Biochemist: The target is a KTSC domain-containing protein from Rhizobium: METAVDSKLIEAITYDEDSRHLRVYLTNGQRREYEGVPKGVVVGLTMAESPGNFYMTAIRGKYPPRP

The starting nanobody, numbered sequentially along its chain, is: EVQLLESGGGEVQPGGSLRLSCAASGFTFSSYWMSWYRQAPGKQREWVSTILRAGNAVYAESVKGRFTISRDNAKNTLYLQMSSLRAEDTAVYYCAARRAGLRNLESIPPSEYDYWGQGTLVTVKP

Structural biologist: Every verdict on binding here is computed from predicted structures, so neither structures nor outcomes are measurements.

Biochemist: What does Leu52Gly + Ala54Gly do in the binder's CDR2?

Structural biologist: The starting design has no reliable placement on the target, so neither residue has assignable contacts. The pair is expected to hurt, and the parent sequence stays. Two glycines may loosen the loop.

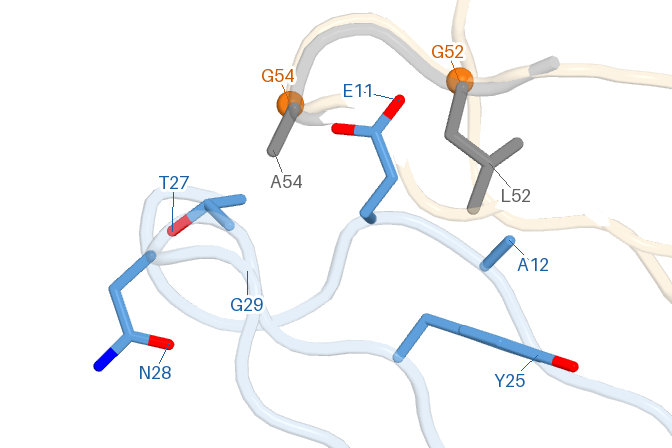
Leu52Gly + Ala54Gly, with old side chains gray, new ones orange and target residues, including Glu11, Ala12 and Tyr25, blue. Dashes in these pictures mark polar contacts in a single prediction; the discussion ignores those that don't recur across predictions.

Biochemist: And Glu106Leu + Ser107Asp, in CDR3?

Structural biologist: Again there are no earlier contacts to compare. This pair is expected to help and enters the parent sequence. Leu106 rests against target Thr14, while Asp107 makes no consistent contact. Leucine plausibly suits threonine's methyl group, though neither substitution is isolated.

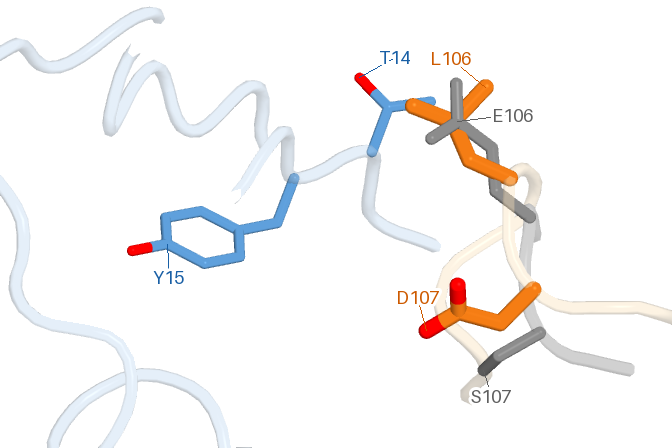
Glu106Leu + Ser107Asp beside target Thr14 and Tyr15.

Biochemist: What about Trp33Val, in CDR1?

Structural biologist: Trp33 hydrogen-bonds to target Glu11 and lies against it and Ala12. Predicted binding is about unchanged, so tryptophan stays. Valine only grazes Glu11, suggesting that the large ring's contacts are dispensable.

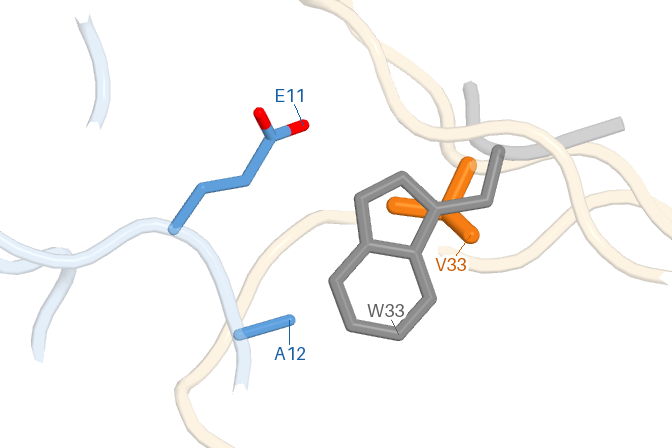
Trp33Val beside target Glu11 and Ala12.

Biochemist: How does Arg98Ile fare?

Structural biologist: Arg98, early in CDR3, has no persistent target contact. The substitution is expected to help greatly and is carried forward. Isoleucine has none either, so contacts don't explain the gain; it may favor a useful loop shape.

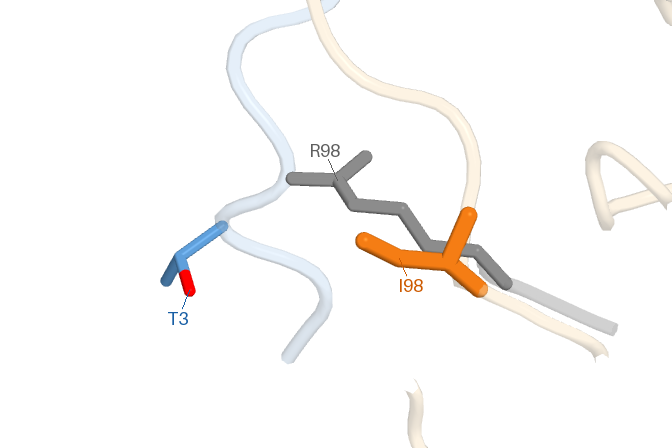
Arg98Ile with target Thr3.

Biochemist: Next, Ala100Trp + Asn104Trp?

Structural biologist: In CDR3, Ala100 brushes target Asp6 and Glu11. Asn104 nestles against target Ile13, Thr14 and Tyr15, hydrogen-bonding to Tyr15's backbone. The pair is expected to hurt badly and is dropped. The binder no longer docks convincingly, perhaps because one or both rings cannot fit.

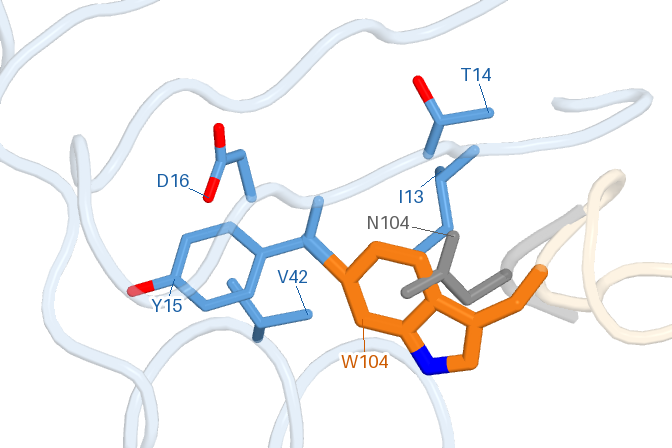
Asn104Trp amid target Ile13, Thr14, Tyr15, Asp16 and Val42.

Biochemist: What happens with Asn56Gly?

Structural biologist: This CDR2 asparagine leans on target Tyr25 and hydrogen-bonds to the backbone of target Gly29. Removing it is expected to hurt, so it stays. Glycine scarcely reaches Tyr25 and loses the hydrogen bond, which probably accounts for the cost. Binder Arg53 also loses its salt bridge to target Asp6.

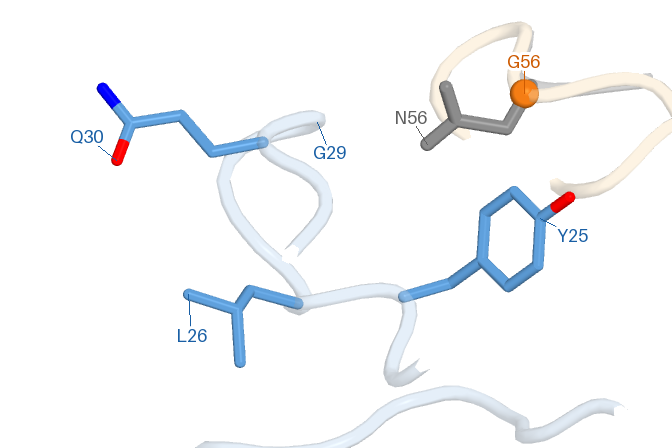
Asn56Gly near target Tyr25 and Gly29.

Biochemist: And Ala100Leu?

Structural biologist: Alanine has only its glancing contacts with target Asp6 and Glu11. Leucine is expected to hurt severely and is discarded. It makes no lasting contact; binder Ala54 gains a backbone hydrogen bond to Glu11, and binder Arg53's bridge to Asp6 disappears. The loops may be shifting.

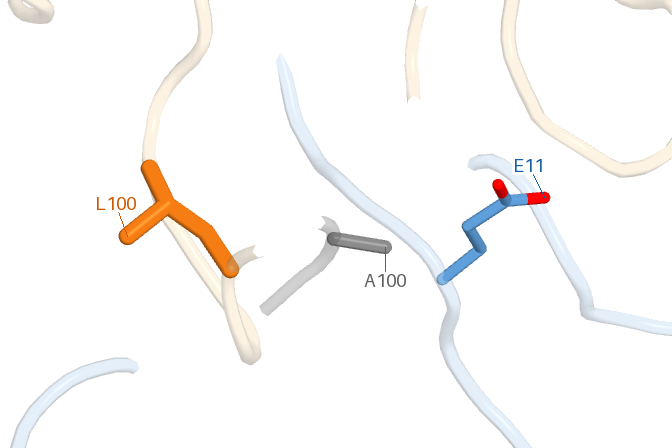
Ala100Leu with target Glu11.

Biochemist: What of the reversal, Leu106Glu + Asp107Ser?

Structural biologist: Leu106 sits on target Thr14, and Asp107 has no regular partner. Reverting is expected to hurt greatly, so both stay. Glu106 still meets Thr14, and Ser107 remains unengaged. Target Tyr25 gains contact with binder Leu105 but loses binder Val58, and Arg53's bridge goes. A charged group may suit Thr14 less than leucine does.

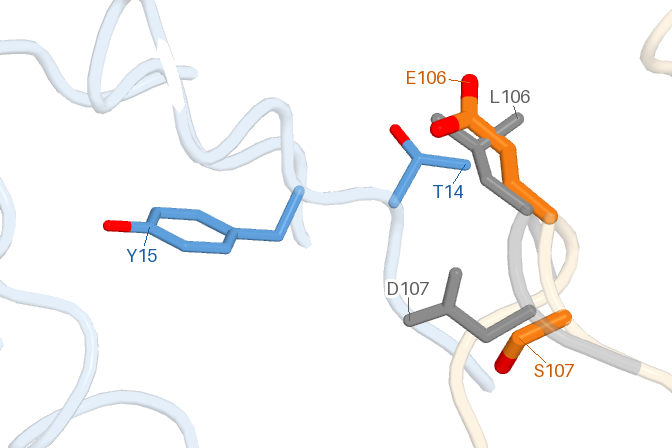
Leu106Glu + Asp107Ser beside target Thr14 and Tyr15.

Biochemist: How about Asn104Leu?

Structural biologist: Asparagine contacts target Ile13 through Tyr15. A large loss of binding is predicted, and the parent sequence stands. Leucine keeps Ile13 and Thr14 but loses Tyr15. It is similar in size but lacks the amide, so the hydrogen bond probably matters.

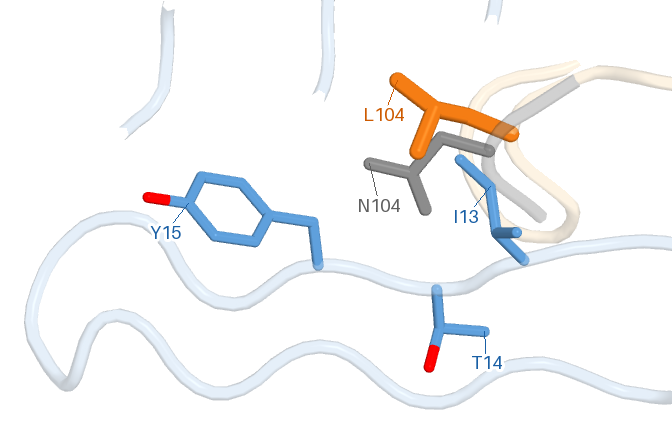
Asn104Leu against target Ile13, Thr14 and Tyr15.

Biochemist: What does Ala100Tyr do?

Structural biologist: Ala100 skims target Asp6 and Glu11. Tyrosine is expected to make little difference and isn't adopted. It skims the same residues, while binder Arg53 loses its Asp6 bridge and its packing and backbone hydrogen bond with Glu11. Apparently neither bulk nor that lost bridge alone explains leucine's cost here.

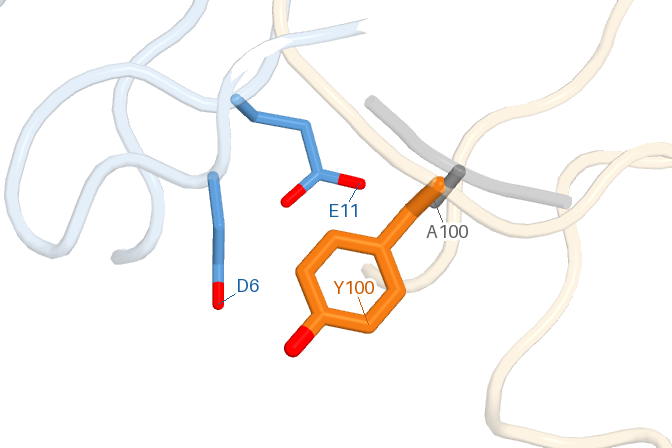
Ala100Tyr near target Asp6 and Glu11.

Biochemist: And Asn104Glu?

Structural biologist: This replaces the amide lying along target Ile13 through Tyr15. It is expected to hurt badly, so asparagine remains. No trustworthy binding arrangement emerges. Glutamate is longer, charged and unable to donate a side-chain hydrogen bond, any of which could matter beside the target's backbone.

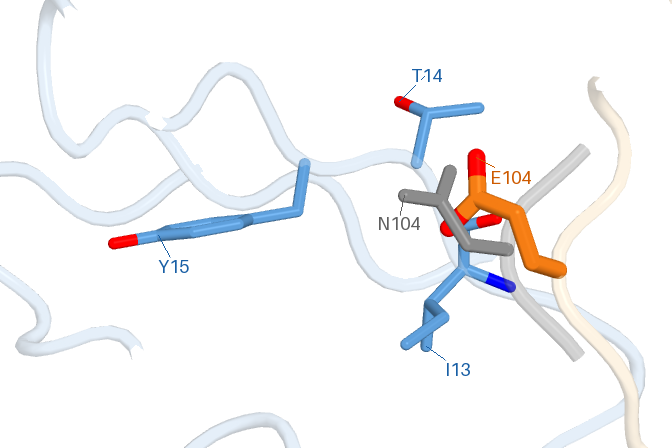
Asn104Glu with target Ile13, Thr14 and Tyr15.

Biochemist: What comes of Leu52Met + Asn104Thr?

Structural biologist: Leu52 touches target Glu11, Ala12 and Tyr25, while Asn104 holds target Ile13 through Tyr15. Together the substitutions are expected to hurt greatly, and neither is kept. The binder's placement becomes uncertain. Losing asparagine is the likelier cause, given the other trials, but methionine may contribute.

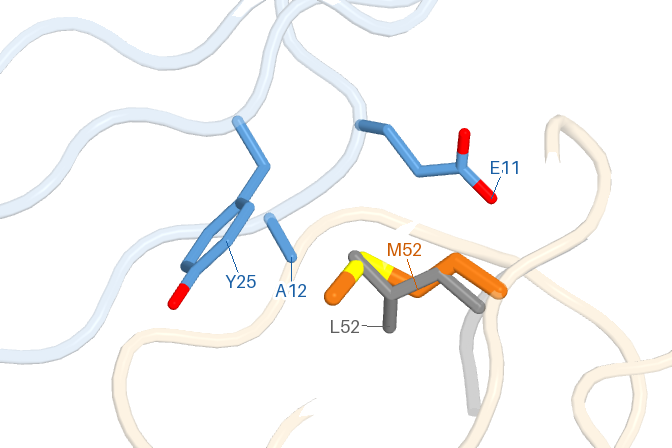
Leu52Met with target Glu11, Ala12 and Tyr25.

Biochemist: Then Asn56Asp + Asp107Ser?

Structural biologist: Asn56 engages target Tyr25 and Gly29; Asp107 engages nothing consistently. The expected effect is neutral, leaving the parent sequence unchanged. Asp56 keeps Tyr25 and trades the Gly29 hydrogen bond for a salt bridge to target Arg31, which may compensate. Ser107 stays unengaged, and its tolerance here hints that Leu106 mattered more in the reversal.

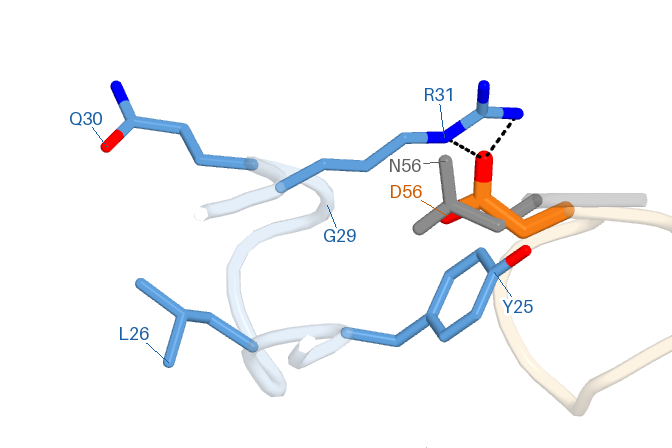
Asn56Asp near target Tyr25, Gly29 and Arg31.

Biochemist: How does Ala54Ser turn out?

Structural biologist: Ala54 lightly touches target Glu11, Thr27 and Gly29. Serine is expected to hurt and is set aside. It forms hydrogen bonds with Glu11, including a backbone one, but binder Arg53 loses its Glu11 packing and Asp6 bridge, and binder Lys64 approaches the like-charged target Arg23. Those changes may outweigh the new bonds.

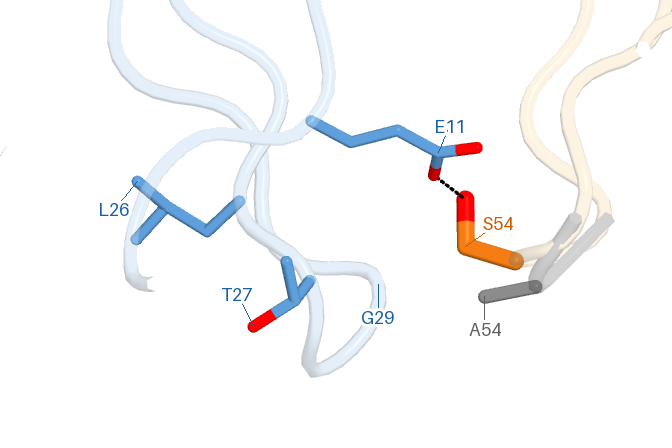
Ala54Ser near target Glu11, Thr27 and Gly29.

Biochemist: What about Ala54Tyr + Leu105Ile?

Structural biologist: Ala54 has those same light contacts. Leu105, in CDR3, covers target Ala12 and Thr14 and pairs backbone to backbone with target Ile13. This trial is expected neither to help nor to hurt, and isn't carried forward. Tyr54 settles on target Thr27, Ile105 preserves leucine's contacts, and Arg53's bridge is lost. Gains and losses may cancel.

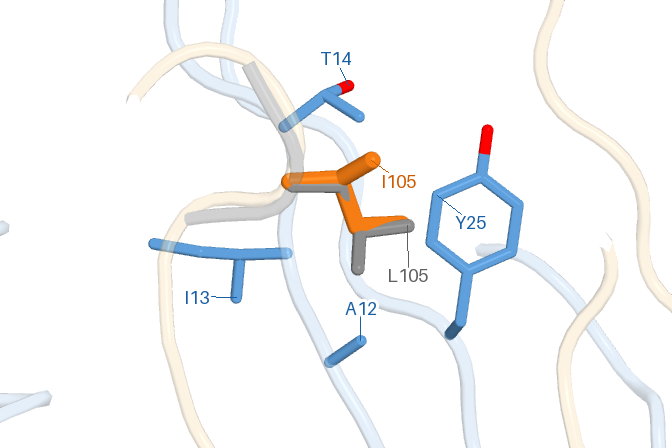
Leu105Ile beside target Ala12, Ile13, Thr14 and Tyr25.

Biochemist: And Trp33Thr + Asp107Thr?

Structural biologist: Trp33 contacts target Glu11 and Ala12, while Asp107 lacks a steady partner. The pair is expected to help and joins the parent sequence. Thr33 hardly reaches Glu11, Thr107 finds no steady partner either, and binder Arg53 loses its packing and backbone hydrogen bond with Glu11. These contacts don't explain the gain, and neither substitution can take sole credit.

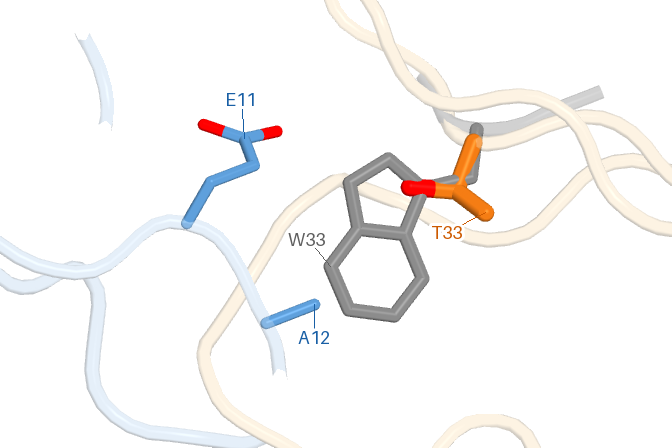
Trp33Thr beside target Glu11 and Ala12.

Biochemist: What does Asn56Thr + Val58Tyr do?

Structural biologist: Both CDR2 residues touch target Tyr25; Asn56 also bonds to target Gly29, and Val58 meets target Thr14. The pair is expected to hurt severely and is rejected. Thr56 keeps only Tyr25 and Tyr58 only Thr14, while binder Leu102 moves from target Ala12 to Thr46. The lost hydrogen bond and larger ring may displace the binder.

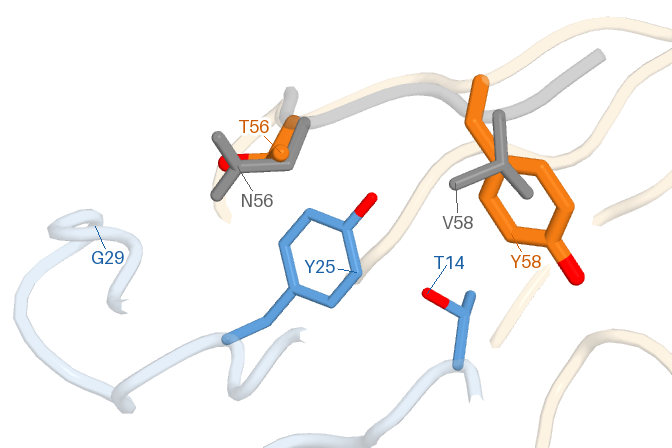
Asn56Thr + Val58Tyr near target Thr14, Tyr25 and Gly29.

Biochemist: Which design is best overall?

Structural biologist: The one carrying Trp33Thr + Arg98Ile + Glu106Leu + Ser107Thr. It has a confidently modelled interface and is predicted to bind far better than the start: EVQLLESGGGEVQPGGSLRLSCAASGFTFSSYTMSWYRQAPGKQREWVSTILRAGNAVYAESVKGRFTISRDNAKNTLYLQMSSLRAEDTAVYYCAAIRAGLRNLLTIPPSEYDYWGQGTLVTVKP

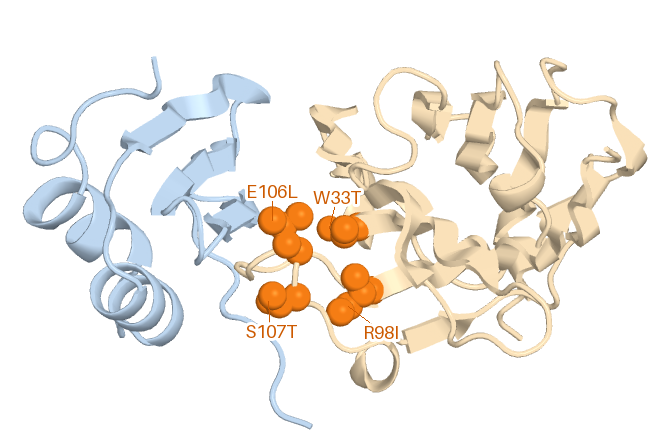
The final complex, with the target pale blue, the binder pale orange and side chains differing from the start as orange spheres.

Biochemist: So what does this target want from a binder?

Structural biologist: The predictions favor a CDR3 that pairs with the target's backbone: Leu102 with target Val5, and Arg103 and Leu105 with target Ile13. They favor asparagine at 104, bonding to target Tyr15, flanked by hydrophobic side chains: Leu102 against target Ile10, Ala12 and Pro51, leucine or perhaps isoleucine at 105, and Leu106 on target Thr14.

In CDR2, they favor aliphatic Leu52 and Val58 around target Tyr25, with asparagine or possibly aspartate at 56, while Arg53 ends up salt-bridged to target Glu11. Isoleucine is preferred over arginine at 98 despite lacking steady contact, and 33 needs no large ring. They argue against replacing Asn104, against glycine at 56, serine at 54 and leucine at 100, and against assuming that added hydrogen bonds always help.